Designing an antibody against an XRE-family helix-turn-helix domain

A surface crowded with both positive and negative side chains poses a chemical problem: a binder must replace the water it strips from them with suitable partners, and a charge that attracts one residue may repel the next. Such is the largely helical site on our target, the helix-turn-helix domain of a bacterial XRE-family DNA-binding transcriptional regulator.

The target sequence is: MAEVFGKRVREVRHERGWTQEQLAFEAGVKRAYLSEVENGQRNVSLDVVEKLAKALGVGPEALVAE

The starting antibody Fv is: VH: QVQLQQSGSEMARPGASVKLPCKASGDIRHLPIVHWVKQRHGHGPEWIGNITTQKGKTNYAEKFKNKVTLTVDRSSRTVYMHLSRLTSEDSAVYYCTRRNIYKYVTYWGQGTSLTVSS VL: DILMTQTPLSLPVSLGDQASISCRSSQNLQDSDGDNLLEWYLQRPGQSPKLLIYKASNRASGVPDRFSGSGSGTDFTLKISRVEAEDLGIYYCFQRLQAPLTFGGGTKLEIK

The predicted pose of the binder on its target:
Amino acid sequence: MAEVFGKRVREVRHERGWTQEQLAFEAGVKRAYLSEVENGQRNVSLDVVEKLAKALGVGPEALVAE
Amino acid sequence: QVQLQQSGSEMARPGASVKLPCKASGDIRHLPIVHWVKQRHGHGPEWIGNITTQKGKTNYAEKFKNKVTLTVDRSSRTVYMHLSRLTSEDSAVYYCTRRNIYKYVTYWGQGTSLTVSS
Amino acid sequence: DILMTQTPLSLPVSLGDQASISCRSSQNLQDSDGDNLLEWYLQRPGQSPKLLIYKASNRASGVPDRFSGSGSGTDFTLKISRVEAEDLGIYYCFQRLQAPLTFGGGTKLEIK
Repeated sequence: MAEVFGKRVREVRHERGWTQEQLAFEAGVKRAYLSEVENGQRNVSLDVVEKLAKALGVGPEALVAE
Repeated sequence: QVQLQQSGSEMARPGASVKLPCKASGDIRHLPIVHWVKQRHGHGPEWIGNITTQKGKTNYAEKFKNKVTLTVDRSSRTVYMHLSRLTSEDSAVYYCTRRNIYKYVTYWGQGTSLTVSS
Repeated sequence: DILMTQTPLSLPVSLGDQASISCRSSQNLQDSDGDNLLEWYLQRPGQSPKLLIYKASNRASGVPDRFSGSGSGTDFTLKISRVEAEDLGIYYCFQRLQAPLTFGGGTKLEIK
């Protein structure tokens, strides 16, 4: 679950043309935390899912598996 | 089978505006972002910008920021590119493209050929 | 903006030849997680571009293994081991590291 979510965040971020720094800033999270999330090293709360989805401009379903 | 459907040809006069559709069919669940690309005859492609289909967030190349507006109609699965204050420099083929970012399969519309002439 | 420079502009070949196309970027294309966000596209006359290679070296689905991508940072190469007629057209490199997303100027692969 964490690996799939992290990979989806990273790939949507790449598609937007954003660096980790830019996404972290827009989502209101630390860049180091975002790096851990993208690498599947963190389970994230629903709050963080919503923050990342909002920043990326997608619905949360685009980031969550299945 | 994802397909992106664009109009084939559009004609416009200088100073006018035009609205170019990109309508998706097939399973688009994992294709959340539509890009637009301009290609003038005899030239390479040029990225215009993108739009997220769920929330309508846009990102434009600076040179197109005052020329182009991207919008989405989710109910019809159509993204529109609005071009304003047309000049002959806007004559080009315009492509929309979406990508399955998890499988790296890329879908392109057939392109719309826009001709701006007096 | 990241400038993408391709060489050569035109590459005349005979069928069966090896072809090699170079792309150089004005900035390092490596993302913070190590991926090189460089793609290669083929555009045949009258057609939209087709993705060949993503992340510098990965072949897209359905792309024959005679296509290979290599390089990192600012220097990238596309090789075609044995050119076939369907490989003729214009090749573009493309960076996806940061907006504005940018294409190279193109390399036309054509018969001598």

All structures and binding outcomes here are computed rather than measured. Numbering runs sequentially along each chain, without an antibody scheme. Each variant is made from, and compared with, the best design so far, called the working design.

The first variant combines heavy-chain I33E and Y104K, and its predicted effect on binding is strongly unfavorable. Originally, the isoleucine rests against target E15 and R16, and the tyrosine hydrogen-bonds to target E11. The variant cannot be placed reliably, so its contacts are unknown, although a new carboxylate beside target E15 could be repelled.

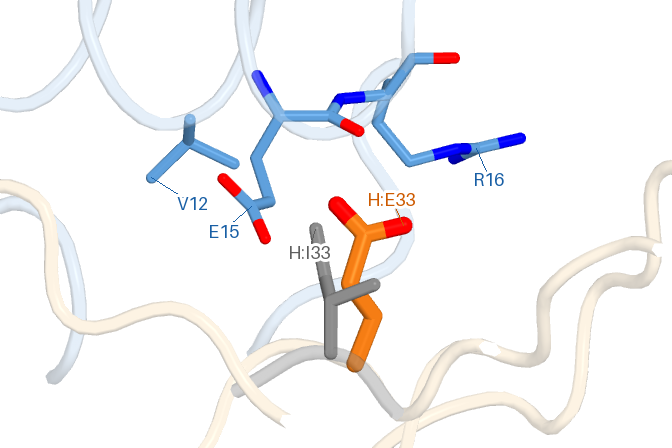
Heavy-chain I33E is overlaid on the earlier pose near target V12, E15 and R16, with the old side chain gray, the new one orange and target residues blue. These views use one predicted model apiece and draw its polar contacts as dashes; a bond that most other predictions lack is treated as absent in the text.

Against the working design, heavy-chain T52D with K55G loses heavily on predicted affinity. The threonine touches target R16 and G57 and hydrogen-bonds to the latter's backbone, while the lysine also touches that glycine. No dependable pose emerges, but aspartate may be costly to bury, and the new glycine may loosen the binder's loop.

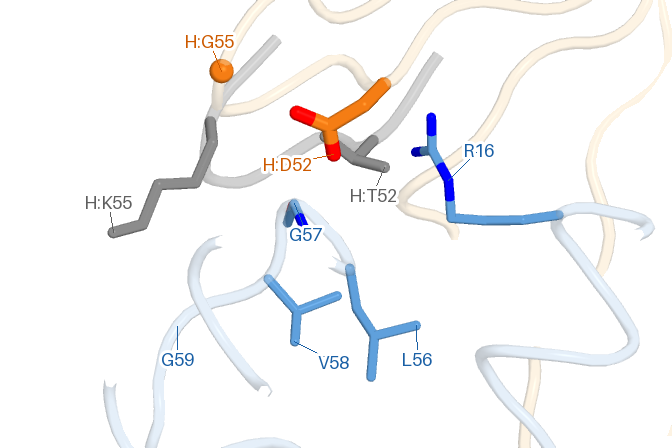
Heavy-chain T52D and K55G appear beside target R16, G57 and V58.

Heavy-chain T52L with I101V is predicted to weaken binding. Leucine still meets target R16 and G57 but has no hydroxyl for the backbone hydrogen bond. Where isoleucine spans target E11, V12 and E15, the shorter valine reaches only V12. Either loss could matter.

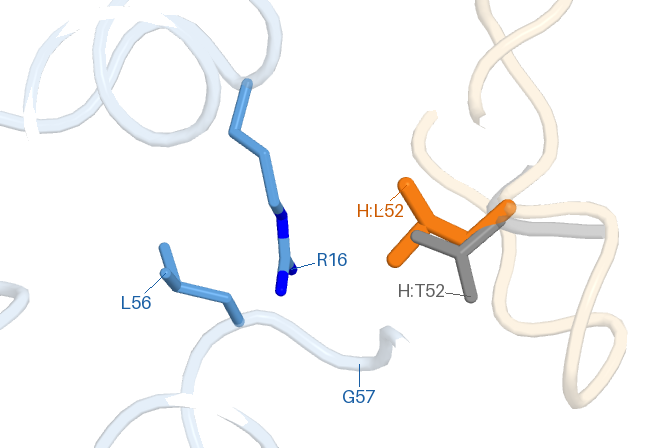
Heavy-chain T52L is shown with target R16, L56 and G57.

The complex bearing heavy-chain T52S and light-chain K55H is expected to be looser than the working design's. Serine keeps the hydrogen bond to target G57 but, lacking threonine's methyl group, no longer touches target R16. Histidine gives up the lysine's salt bridge to target E11. New hydrogen bonds to the target backbone elsewhere apparently fail to compensate.

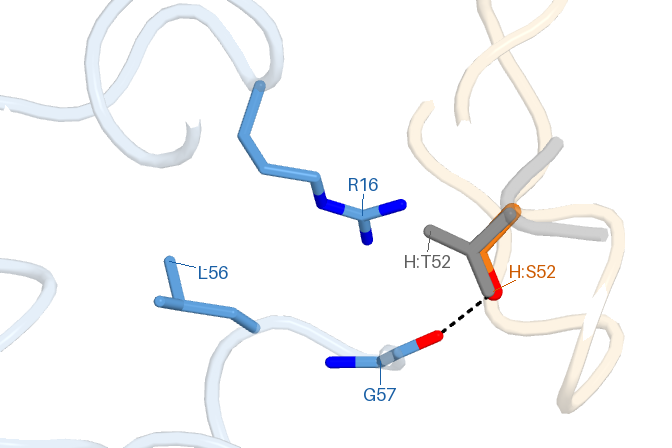
Heavy-chain T52S is shown with target R16, L56 and G57.

For light-chain R96K with L101F, the predicted effect on affinity is beneficial. Lysine preserves the salt bridge to target E15, though arginine's packing against target H14 and E15 goes. Leucine only grazes target G17, whereas phenylalanine lies against both G17 and E15. Glycine leaves the backbone accessible to a flat ring, which may explain the gain, but the mutations are not tested separately. Both enter the working design.

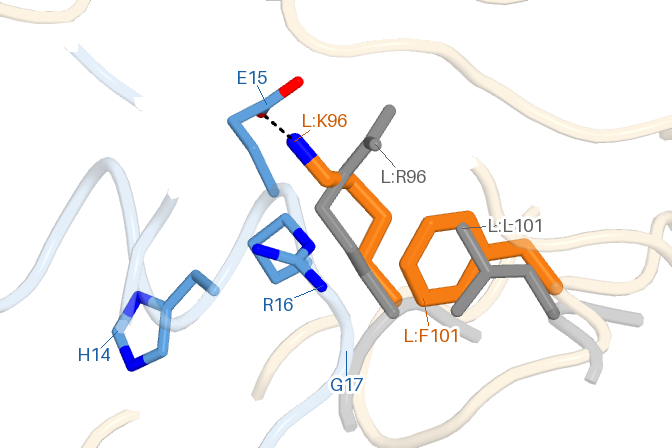
Light-chain R96K and L101F appear beside target H14, E15 and G17.

Heavy-chain R99I with light-chain D33N has a strongly unfavorable computed effect on binding. Isoleucine touches target E15 but cannot replace arginine's salt bridge. Asparagine stays against target R10, yet loses aspartate's salt bridges to target R10 and R13 and its hydrogen bond to target H14. Contact alone seems a poor substitute for charge pairing.

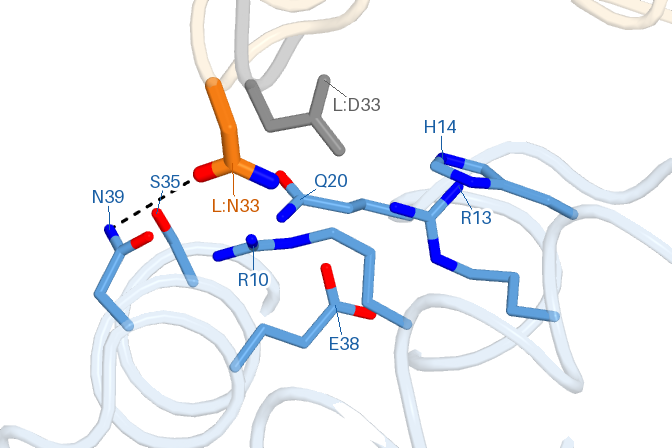
Light-chain D33N is shown with target R10, R13 and H14.

The light-chain D31H and L37V variant loses to the working design on predicted affinity. Aspartate pairs with target R13 and hydrogen-bonds to target H14, while histidine merely leans on H14. Valine loses leucine's steady contact with that same residue, so both mutations plausibly loosen the hold on this patch.

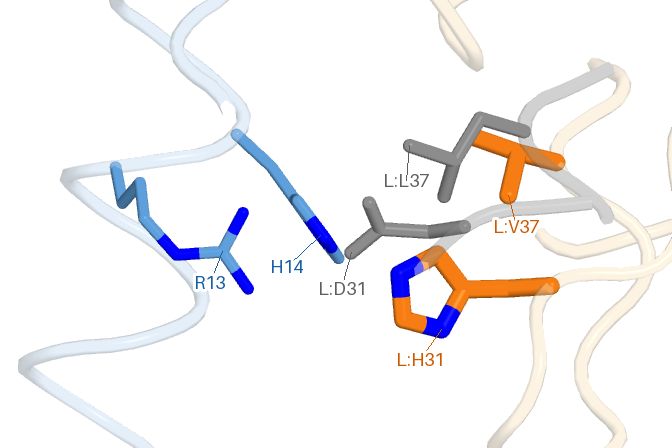
Light-chain D31H and L37V appear beside target R13 and H14.

In the calculations, heavy-chain K57T with light-chain D33E is predicted to weaken binding. Lysine's contact with target G57 gives way to threonine's faint touch on target R16. Glutamate keeps the salt bridge to target R10 but loses the links to target R13 and H14, suggesting that a carboxylate's reach matters along with its charge.

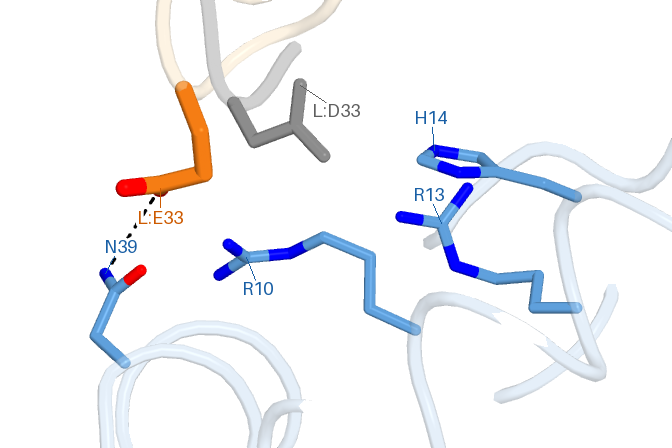
Light-chain D33E is shown with target R10, R13 and H14.

With heavy-chain T52W and light-chain L97N, the modelled complex is likely much looser. Tryptophan reaches target V12, R16 and V58 but loses the hydrogen bond to target G57. Nearby heavy-chain P32, I33 and Q54 each lose packing, as though the ring crowds them out. Light-chain position 97 only brushes target G17 with either side chain.

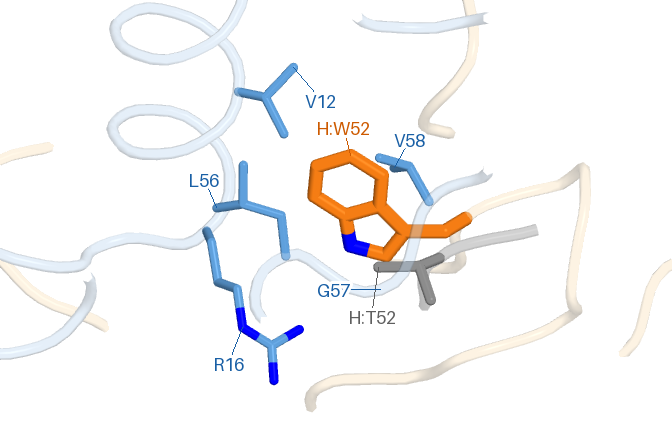
Heavy-chain T52W appears among target V12, R16, G57 and V58.

The expected effect of heavy-chain T52Y with I101N on affinity is severely detrimental. The threonine's hydrogen bond and the isoleucine's packing, now against target R8 and V12, are both at stake. Without a trustworthy pose, excess bulk at one position and lost hydrophobicity at the other remain conjectures.

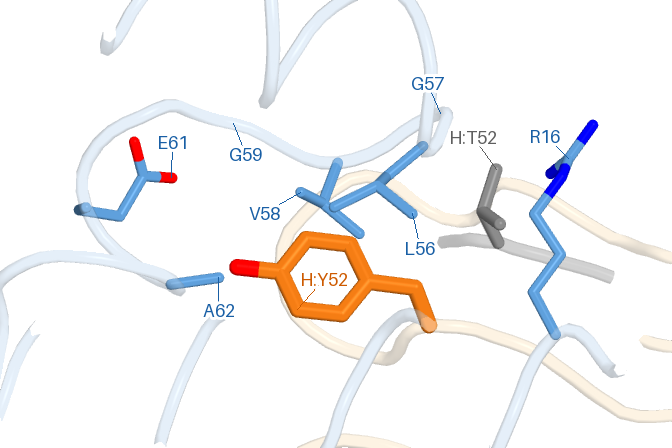
Heavy-chain T52Y is shown with target R16, G57 and V58.

Heavy-chain N50D with K55N has essentially no predicted effect on binding. Position 50 trades a hydrogen bond to the target E15 backbone for a salt bridge with target R16, and position 55 still touches target G57. Meanwhile, light-chain D33 loses its bridge to target R13. Gains and losses may cancel, and neither mutation is kept.

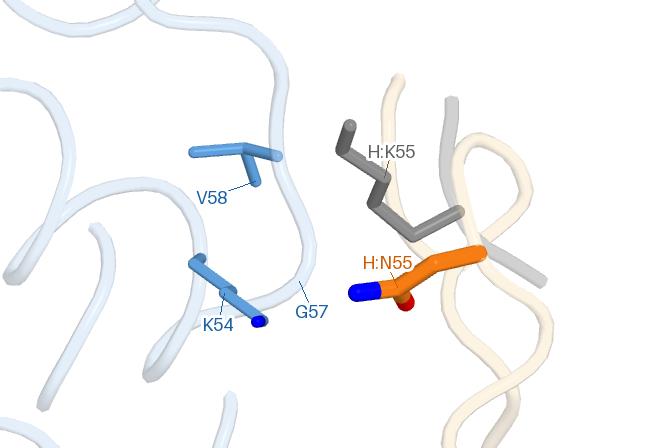
Heavy-chain K55N appears beside target K54, G57 and V58.

Against the working design, heavy-chain T52E with light-chain D31Y loses heavily on computed affinity. Glutamate retains contact with target R16 and G57 but lacks the backbone hydrogen bond. Tyrosine lies against target R10 and H14 and replaces the salt bridge to target R13 with a hydrogen bond. The whole binder shifts, making individual effects hard to separate.

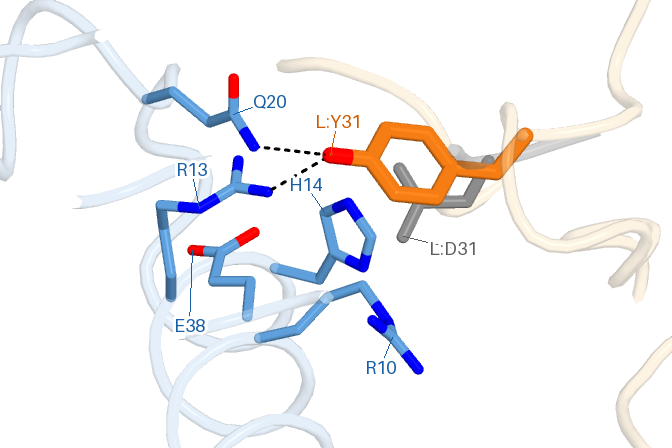
Light-chain D31Y is shown near target R10, R13 and H14, with the old binder overlaid on the new pose.

Heavy-chain Q54E with K55Y is predicted to strengthen binding. Glutamate keeps glutamine's packing against target V58 and G59, although it brings a like charge near target E61. Where lysine touches only target G57, tyrosine also covers V58, and its backbone hydrogen-bonds to that of G57. A closer fit along this uncharged loop plausibly outweighs any repulsion. Both mutations join the working design.

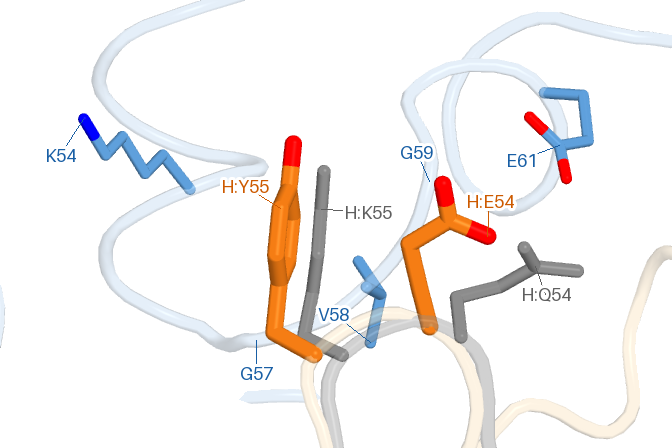
Heavy-chain Q54E and K55Y appear beside target G57, V58, G59 and E61.

The complex bearing heavy-chain Y102N and light-chain D35E is expected to be tighter. Tyrosine's packing against target V4 and K7 gives way to asparagine's hydrogen bond with target R8. The aspartate sits near the like-charged target E11, whereas glutamate makes no persistent target contact. The new bond, relieved repulsion or both may account for the gain, and the pair is kept.

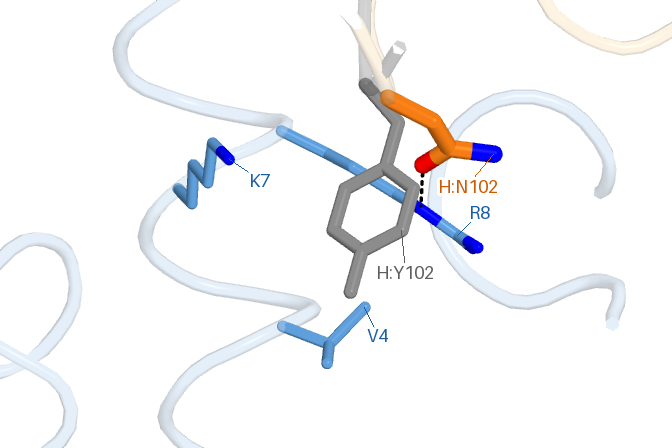
Heavy-chain Y102N is shown with target V4, K7 and R8.

For heavy-chain T52L with light-chain D31E, the predicted effect on affinity is severely detrimental. Glutamate keeps the hydrogen bond to target H14 and adds a salt bridge to target R13. However, leucine again forfeits the bond to target G57, and heavy-chain H30 and N50 lose hydrogen bonds to the backbone of target A62 and E15, respectively. The added charge pair apparently cannot cover these losses.

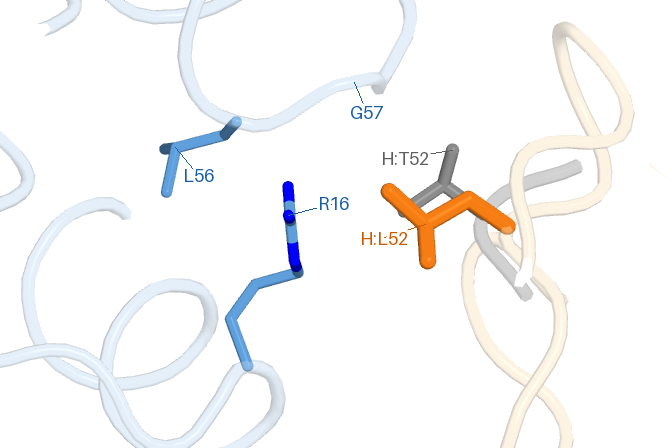
Heavy-chain T52L appears beside target R16, L56 and G57.

The best design therefore carries heavy-chain Q54E, K55Y and Y102N with light-chain D35E, R96K and L101F. Its interface is modelled with confidence, and it is predicted to bind far better than the starting antibody.

Its sequence is: VH: QVQLQQSGSEMARPGASVKLPCKASGDIRHLPIVHWVKQRHGHGPEWIGNITTEYGKTNYAEKFKNKVTLTVDRSSRTVYMHLSRLTSEDSAVYYCTRRNINKYVTYWGQGTSLTVSS VL: DILMTQTPLSLPVSLGDQASISCRSSQNLQDSDGENLLEWYLQRPGQSPKLLIYKASNRASGVPDRFSGSGSGTDFTLKISRVEAEDLGIYYCFQKLQAPFTFGGGTKLEIK

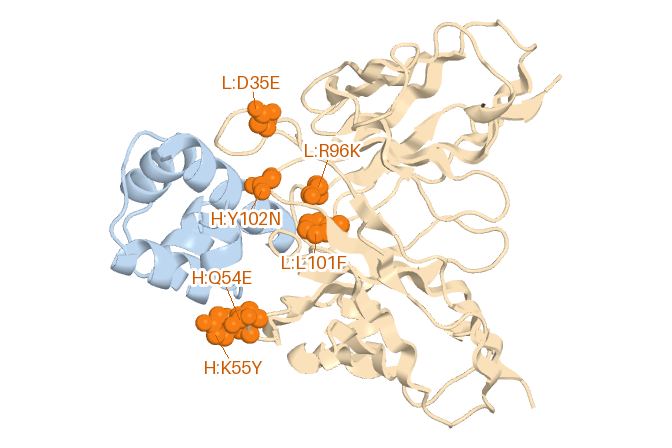
The final complex shows the target in pale blue and the binder in pale orange, with side chains that differ from the start as orange spheres.

What does this target want? Since the mutations come in pairs, preferences at single positions are inferences. Along the target's G57 to G59 loop, the predictions favor heavy-chain E54 with aromatic Y55, beside the small, hydrogen-bonding T52. Of the residues tried at heavy-chain position 52, only threonine is seen both to touch target R16 and to hydrogen-bond to target G57, and every variant replacing it fares worse.

Along the charged helix, the predictions favor matched partners: light-chain aspartates at 31 and 33 facing target H14 and R10, and light-chain lysines at 55 and 96 facing target E11 and E15. Around these, they favor hydrophobic packing from heavy-chain I33 and I101 and light-chain L37 and F101, with hydrogen bonds from heavy-chain H35, N102 and Y104. They disfavor variants that neutralize salt-bridging residues, shorten the hydrophobic side chains or bring bulk or charge to heavy-chain position 52.